# Nanobody mutations against a putative zinc protease domain

The target was a putative ATP-dependent zinc protease domain-containing protein from a Candidatus Saccharibacteria bacterium, or possibly one domain of it.

Target sequence: MNSNRLILGYTEKIKIKQIDGTKISAPLVWAKVDTGAFSGVVHAENITEVGDKLEFDLFGDESLHMSISGFKTRYVRNTHGGRKKRYLADMIFEINGQEHTTKIGLDDRNKMKFDVLLGRYFIHAEQALVDTQRNIENDVEWKEMGE

Starting nanobody sequence: QVQLQESGGGLVQAGGSLTLSCAVSGLSPRYGIRGWFRQAPGKEREFVAAINTLLGSTYYTDSVKGRFTISRDNAKNTVFLQMNSLKPEDTAVYYCAAARGGWVIEDLGESEYAYWGQGTQVTVSS

Predicted complex (target, then binder):
């Protein structure tokens, strides 16, 4: 019975409501639904530990500055074989007016096309289906095949 | 130094067409949304159209749908506004502006556009 499962496209419009219980009034953004990643990632800049809090500018926007205390630190390998510190927190966000929660990484993704990736942790937790035809107009590689 | 340079404005008869261009230099790639705004004499500046230059998605204000088409040439970092079936009420100064590329265009207000051009005059005579 799949009739009541959440259907996610290649991308989804999301609105972030909270990170670690801290409310934010953020703009609506495109999130890529990424079955190739376990944890999701949100673009943030100026990520700094200050005391026991993590400070950052959500989406690199100084007007969207946040300070949170309930974060976790993980080390991940970068493409050069070294280790990079990654911060993780819980995020509450909306898709089509419905609230969802997921674990999310906070990282500087300034070279990437999407500020938000939703990973398998979220997709599995929601028992969601991914429909690659939904919002396919945002798939640049698909459009380039038609050139 | 960030520059947004509009061109292509001018005087045109009602029912005619114009193409505006906006060439951009010095702007961070993360500012991937390009928008057109216009301001008629005595009125507030209003949104016209925008394009996400990375994703290709577009959005138009209702009064220009079907008449205006926004497009891009990413190799030249230039966006275009093709304006057809022009009406006297389209008379305005047209501004090019830029916003961050990850955002959904239709949810943006004017204040989310961080960089602006100087404007180009479009005059549509009856």
């Amino acid at each position: 019975m799949n009739s009541n499962r959440l259907i996610l496209g290649y991308t989804e419009k999301i609105k972030i409501k909270q990170i670690d219980g801290t409310k934010i009034s953020a703009p609506l953004v495109w999130a890529k639904v990424d079955t190739g990643a376990f944890s999701g990632v949100v673009h943030a800049e100026n990520i700094t530990e200050v005391g026991d809090k993590l400070e950052f500018d959500l989406f690199g926007d100084e007007s969207l500055h946040m300070s949170i205390s309930g974060f976790k630190t993980r080390y991940v390998r970068n493409t050069h074989g070294g280790r990079k510190k990654r911060y993780l927190a819980d995020m509450i966000f909306e898709i089509n007016g419905q609230e969802h929660t997921t674990k999310i990484g906070l990282d500087d993704r300034n070279k990437m096309k999407f500020d938000v990736l939703l990973g398998r942790y979220f997709i599995h937790a929601e028992q969601a289906l991914v429909d690659t035809q939904r919002n396919i107009e945002n798939d640049v590689e698909w459009k380039e095949m038609g050139e | 130094q960030v520059q947004l340079q509009e061109s292509g404005g001018g005087l045109v008869q009602a029912g005619g067409s114009l193409t505006l261009s906006c060439a951009v230099s010095g702007l961070s790639p993360r500012y991937g949304i390009r928008g057109w705004f216009r301001q008629a004499p005595g009125k507030e500046r209003e949104f016209v159209a925008a394009i996400n230059t990375l994703l290709g998605s577009t959005y138009y204000t209702d009064s220009v749908k079907g008449r205006f088409t926004i497009s891009r040439d990413n190799a030249k970092n230039t966006v275009f506004l093709q304006m057809n079936s022009l009406k006297p009420e389209d008379t305005a100064v047209y501004y090019c502006a830029a916003a961050r590329g990850g955002w959904v265009i239709e949810d943006l207000g004017e204040s989310e556009y961080a960089y602006w051009g100087q404007g180009t005059q479009v005059t549509v005579s009856s």

The site centred on target residues Pro27 to Trp30, where a loop runs into a strand. The nanobody's CDR3 lay along this stretch and also reached the target's Lys13 and Asp61. CDR2 met target Trp30, Phe114 and Lys143, while CDR1 formed a salt bridge with target Glu45.

All structures and binding outcomes here were computed from models of the complex, and none was measured. Each trial was compared with the reference, the best design up to that point. Nanobody residues are numbered sequentially, not by an antibody scheme.

## CDR3 and the strand at target Trp30

The first trial put glutamate in place of the binder's Ser111, a CDR3 residue with no lasting target contact. The predicted effect on binding was neutral, and the starting design remained the reference. Glu111 found no partner either, which probably explains why the added charge mattered little. Elsewhere, binder Arg30 traded its salt bridge with target Glu45 for contacts with His43, Asp115 and the Asn110 backbone.

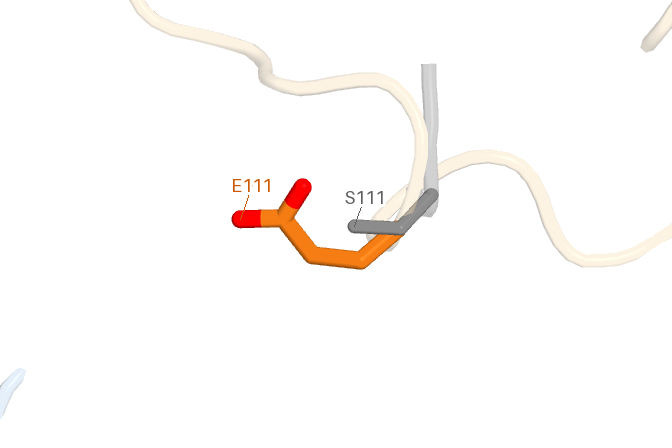
Glutamate (orange) in place of binder Ser111 (gray), with no target residue, blue in these close-ups, near enough to be drawn. Only one of the repeated predictions is pictured each time, with dashes for its possible hydrogen bonds; some don't hold up in repeat predictions, and the text doesn't count them.

Next came leucine in place of the binder's Val104, which nestled against target Lys13, Leu28, Val29 and Trp30 and shared a backbone hydrogen bond with Leu28. With leucine in the sequence, predicted affinity was much lower. The variant could not be placed reliably on the target, so its contacts are unknown. The longer side chain may have been too large for this enclosed spot.

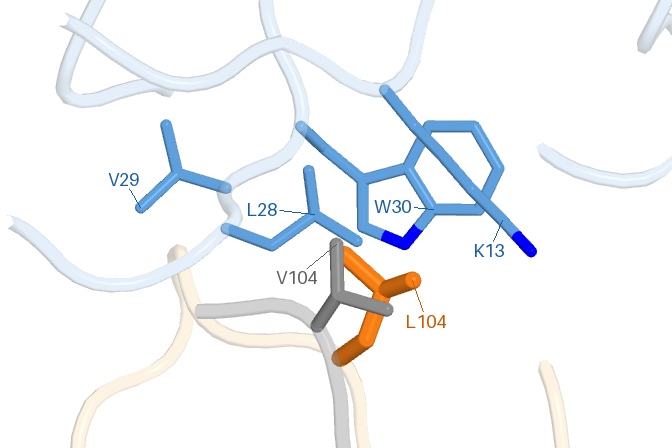
Leucine in place of binder Val104, beside target Lys13, Leu28, Val29 and Trp30.

Arginine was then tried in place of the binder's Gly102, whose backbone was hydrogen-bonded to that of target Trp30. Against the reference, the mutation was predicted to be worse, and the model settled on no dependable binding mode. Glycine allows close approach and unusual backbone angles, and a long side chain plausibly interfered with one or both.

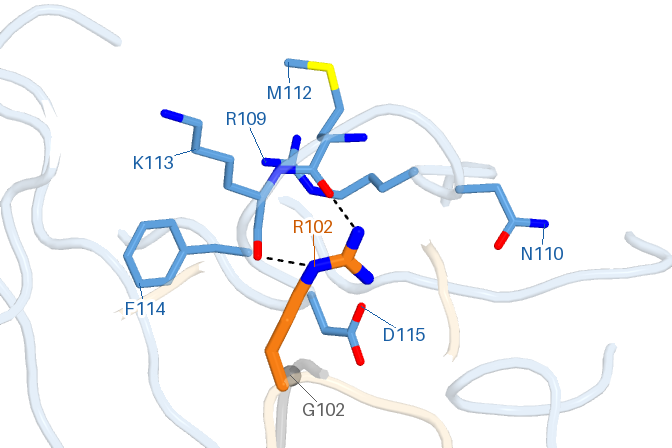
Arginine in place of binder Gly102, shown with target Arg109, Asn110 and Met112 to Asp115.

## CDR2 and the acidic loop

In CDR2, glutamine went in place of the binder's Leu55, which rested on target Trp30 and Phe114 and made a backbone hydrogen bond to Lys143. The mutation was scored as unfavorable for predicted binding, and the arrangement of the complex became uncertain. A polar amide is probably a poorer partner than leucine for these aromatic rings.

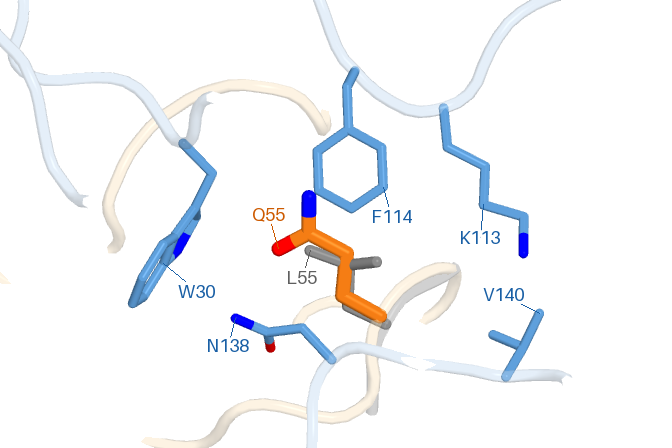
Glutamine in place of binder Leu55, near target Trp30, Lys113, Phe114, Asn138 and Val140.

Back in CDR3, the next trial used glutamate in place of the binder's Arg100. The arginine lay against target Asp61 and hydrogen-bonded to the backbone of Gly60. The computed effect on binding was strongly detrimental, and no trustworthy complex emerged. Glutamate cannot donate that hydrogen bond, and its negative charge was likely unwelcome beside Asp61.

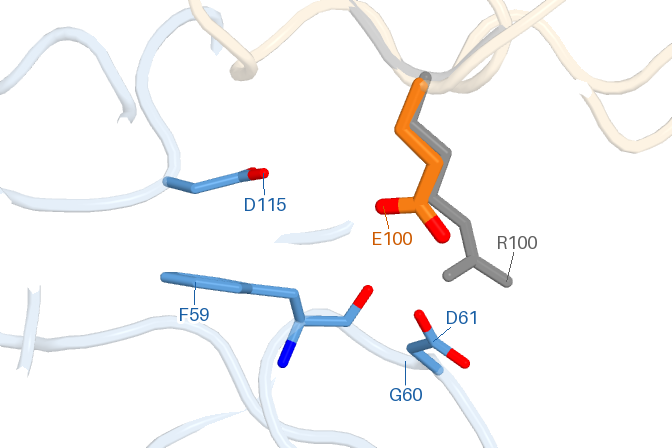
Glutamate in place of binder Arg100, with target Phe59, Gly60, Asp61 and Asp115.

## CDR3 along target Leu28 and Lys13

Isoleucine was tried in place of the binder's Val104, the residue enclosed by target Lys13 and Leu28 to Trp30. Once it was present, expected affinity dropped sharply, and the nanobody's position was poorly defined. Isoleucine keeps valine's beta branching and adds just one carbon. Taken with the leucine result, this suggested that size was the limit.

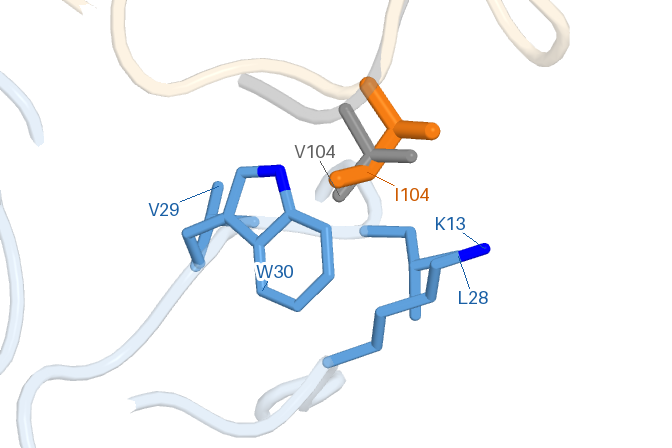
Isoleucine in place of binder Val104, among target Lys13, Leu28, Val29 and Trp30.

The following trial put glutamate in place of the binder's Gly102, the backbone partner of target Trp30. This variant was predicted to be far worse than the reference and gave no reliable structure. Since side chains of both charges had fared poorly here, lack of room or lost backbone freedom was the likeliest shared cause. Nearby target Asp115 may have added a further penalty for glutamate.

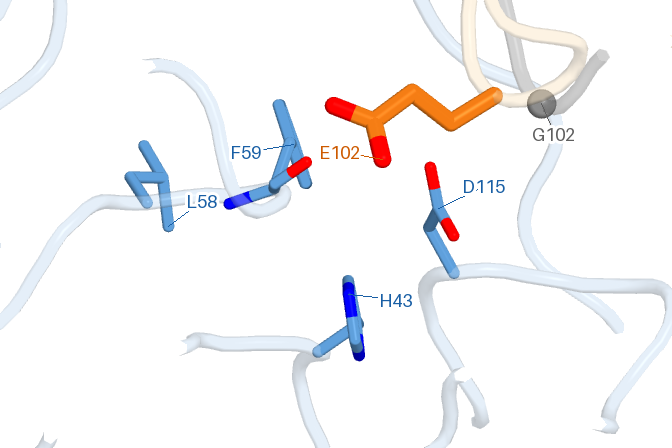
Glutamate in place of binder Gly102, overlaid on the reference pose with target His43, Leu58, Phe59 and Asp115.

Valine then went in place of the binder's Asp107, which touched target Leu28 and hydrogen-bonded to its backbone. The prediction for binding was highly unfavorable, with no well-defined complex to inspect. Valine's side chain cannot accept a hydrogen bond, so that polar link probably mattered more than any hydrophobic contact it could offer.

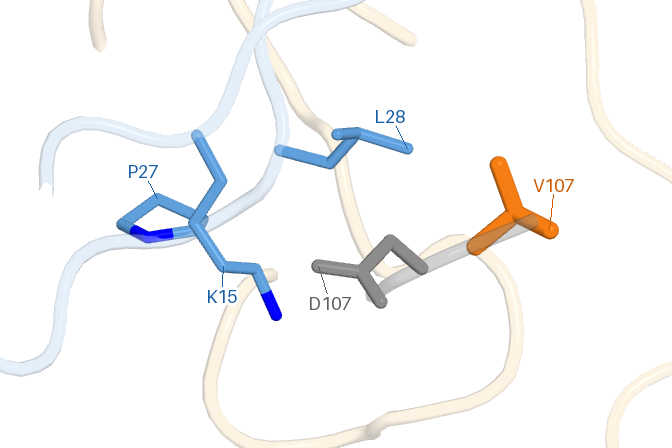
Valine in place of binder Asp107, overlaid on the reference pose with target Lys15, Pro27 and Leu28.

Next door, arginine was tried in place of the binder's Glu106, which formed a salt bridge with target Lys13. The modelled effect on binding was severely detrimental, and the docking was again uncertain. Reversing the charge presumably turned attraction to Lys13 into repulsion. The starting design was still the reference.

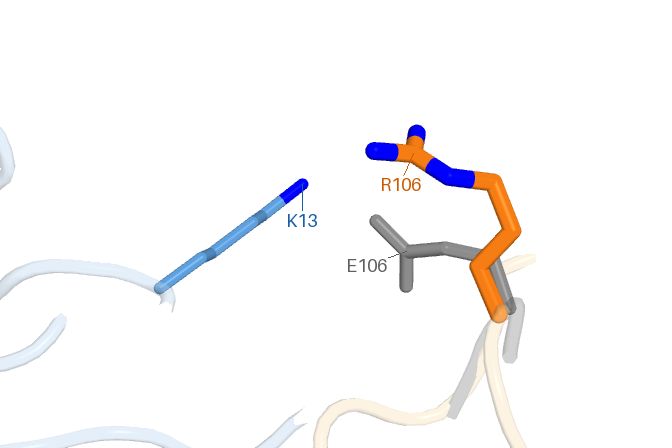
Arginine in place of binder Glu106, overlaid on the reference pose beside target Lys13.

## Between target Pro27 and Asp61

The next mutation was tyrosine in place of the binder's Trp103, whose ring lay on target Pro27 and Val29. With tyrosine there, predicted affinity was much higher, and this design became the reference. Tyr103 kept those contacts, added packing against target Phe59 and hydrogen-bonded to Asp61. Binder Arg100 also gained a salt bridge with target Glu45, while binder Arg30 picked up His43 and Asp115. The likely advantage was a narrower aromatic ring that fitted the hydrophobic surface and delivered a hydroxyl to the carboxylate at its edge.

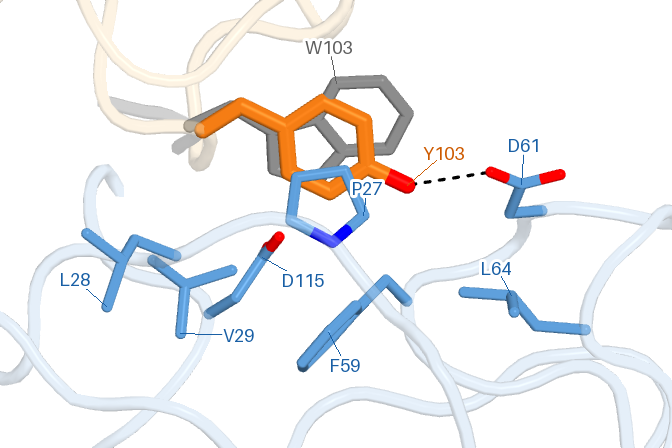
Tyrosine in place of binder Trp103, with target Pro27, Val29, Phe59, Asp61 and their neighbours.

On that background, histidine went in place of the binder's Glu112, a CDR3 residue that touched target Pro27 but sat near the like charge of Asp61. The variant was predicted to be better and became the reference, carrying both mutations forward. His112 stayed on Pro27, reached target Leu64 and hydrogen-bonded to Asp61 and Ser63. Elsewhere, binder Leu54 gained contact with target Lys113 and binder Arg100 with Phe59, while binder Arg30 lost Asp115 and binder Leu55 lost Trp30. Relief of charge repulsion and the added packing were both plausible causes of the gain.

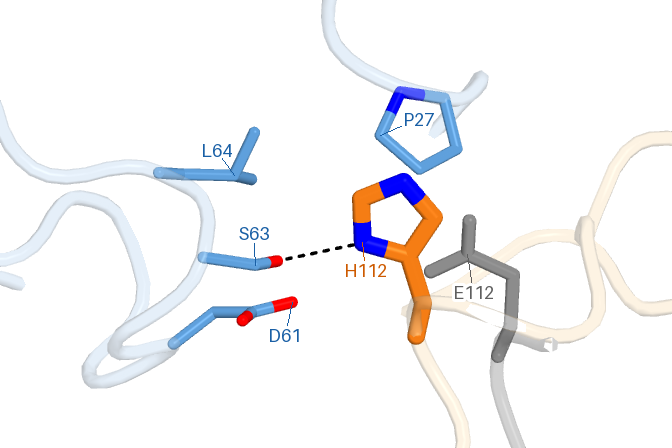
Histidine in place of binder Glu112, facing target Pro27, Asp61, Ser63 and Leu64.

## CDR1 and the margins of CDR3

In CDR1, lysine was tried in place of the binder's Gly32, which had no persistent target contact. Its predicted effect on binding was essentially nil, and it was not kept. Lys32 only grazed target Met112 and Lys113. Binder Leu55 regained target Trp30, but binder Arg100 lost its packing on Phe59 and Asp61, and binder Tyr103 lost Val29. The lysine apparently found no partner that could repay the change.

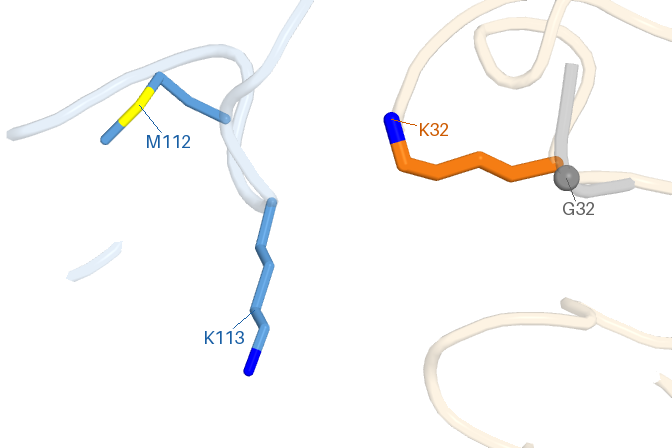
Lysine in place of binder Gly32, near target Met112 and Lys113.

Leucine then went in place of the binder's Ile105, a CDR3 residue that did not consistently touch the target. The computed effect was neutral, leaving the reference unchanged. Leu105 stayed clear of the target too, which probably let this position tolerate a change of shape that neighbouring Val104 had not.

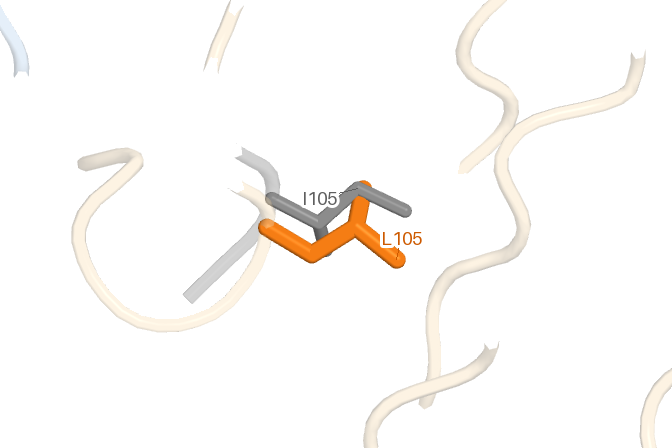
Leucine in place of binder Ile105, with no target residue close enough to show.

## The surface from target Pro27 to Leu64

Phenylalanine was tried in place of the binder's His112, which lay on target Pro27 and Leu64 and hydrogen-bonded to Asp61 and Ser63. Predicted affinity was about unchanged, so histidine was retained. Phe112 preserved the packing without the hydrogen bonds. Those bonds therefore seemed dispensable, and the earlier gain more likely came from removing the acid, seating a ring on Pro27 and Leu64, or both.

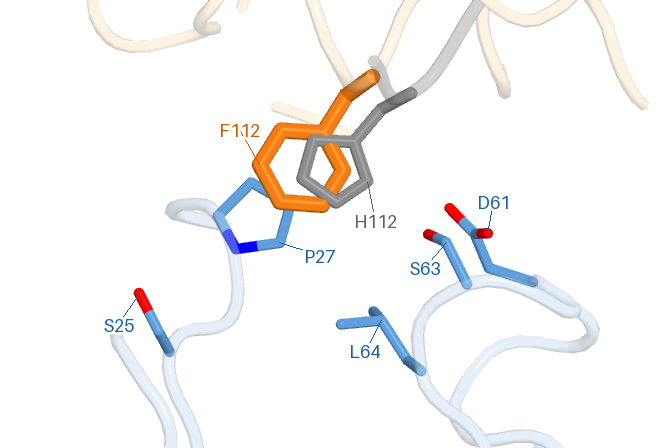
Phenylalanine in place of binder His112, with target Ser25, Pro27, Asp61, Ser63 and Leu64.

Another trial put leucine in place of the binder's Tyr103, which covered target Pro27, Val29 and Phe59 and hydrogen-bonded to Asp61. Relative to the reference, it was predicted to be worse and was dropped. Leu103 held only Pro27, and binder Arg100 lost its salt bridge with target Glu45 and its packing on Gly60 and Asp61. Hydrophobic character alone seemed insufficient without tyrosine's reach and hydroxyl.

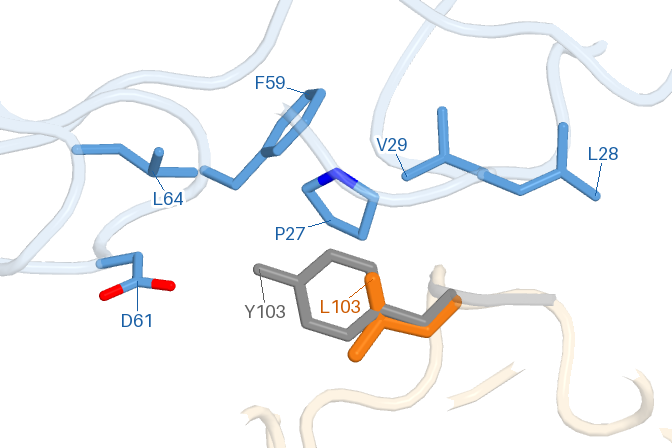
Leucine in place of binder Tyr103, shown with target Pro27, Val29, Phe59, Asp61 and Leu64.

Alanine was also tried in place of the binder's Tyr103, the ring spanning target Pro27, Val29, Phe59 and Asp61. The predicted effect was very unfavorable, and tyrosine stayed. Ala103 merely brushed target Leu28, Val29 and Trp30. Binder Leu108 and His112 both came off target Pro27, and binder Arg100 no longer lay against Asp61. The ring probably both filled space and helped to seat the surrounding loop.

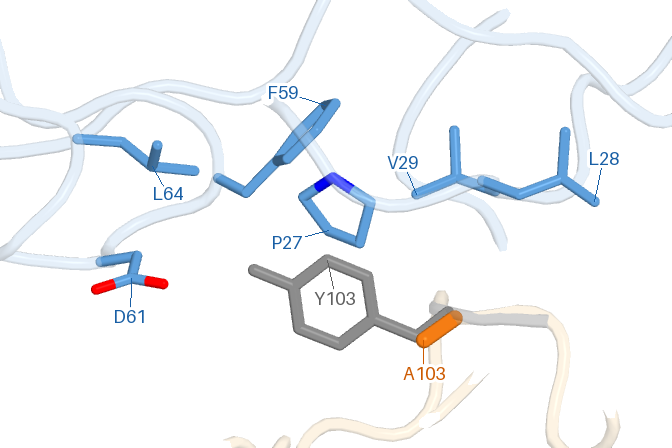
Alanine in place of binder Tyr103, shown with target Pro27 to Val29, Phe59, Asp61 and Leu64.

## The interface as a whole

The best design carried tyrosine in place of Trp103 and histidine in place of Glu112. It was predicted to bind far better than the starting nanobody, and its interface was modelled with confidence.

Final nanobody sequence: QVQLQESGGGLVQAGGSLTLSCAVSGLSPRYGIRGWFRQAPGKEREFVAAINTLLGSTYYTDSVKGRFTISRDNAKNTVFLQMNSLKPEDTAVYYCAAARGGYVIEDLGESHYAYWGQGTQVTVSS

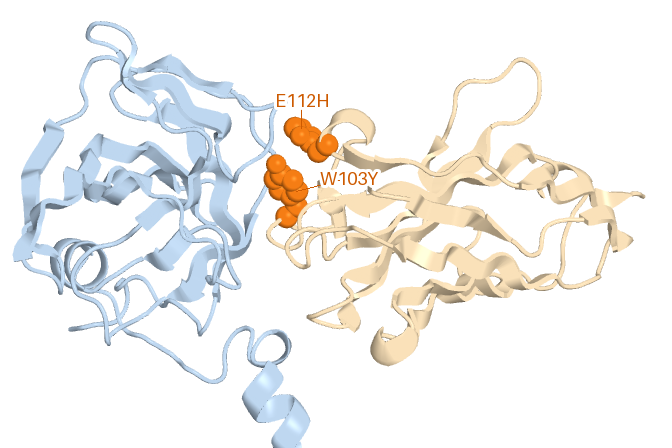
The final complex, with the target in pale blue, the binder in pale orange and the mutated Tyr103 and His112 side chains as orange spheres.

The predictions favored a CDR3 fitted closely to target Pro27 through Trp30. That meant glycine at binder position 102 and valine at 104, pairing with the backbones of target Trp30 and Leu28. It also meant aspartate at binder 107 for the Leu28 backbone and glutamate at 106 for target Lys13. These preferences rested on few substitutions, all with uncertain structures, so the reasons behind them remain inferences.

Toward the target's acidic side, the models favored arginine at binder 100, which in the final complex engaged target His43, Glu45, Asp115 and Phe59 to Asp61. They preferred tyrosine at binder 103, linking the hydrophobic surface to Asp61, and an uncharged ring, histidine or phenylalanine, at 112. In CDR2, they favored hydrophobic leucine at 55 beside target Phe114. The mutations tried at binder 32, 105 and 111 made little predicted difference.

The predictions argued against added bulk at binder 102 or 104, acids at 100 or 112, a positive charge at 106, a nonpolar residue at 107, a polar one at 55, and smaller aliphatic side chains at 103.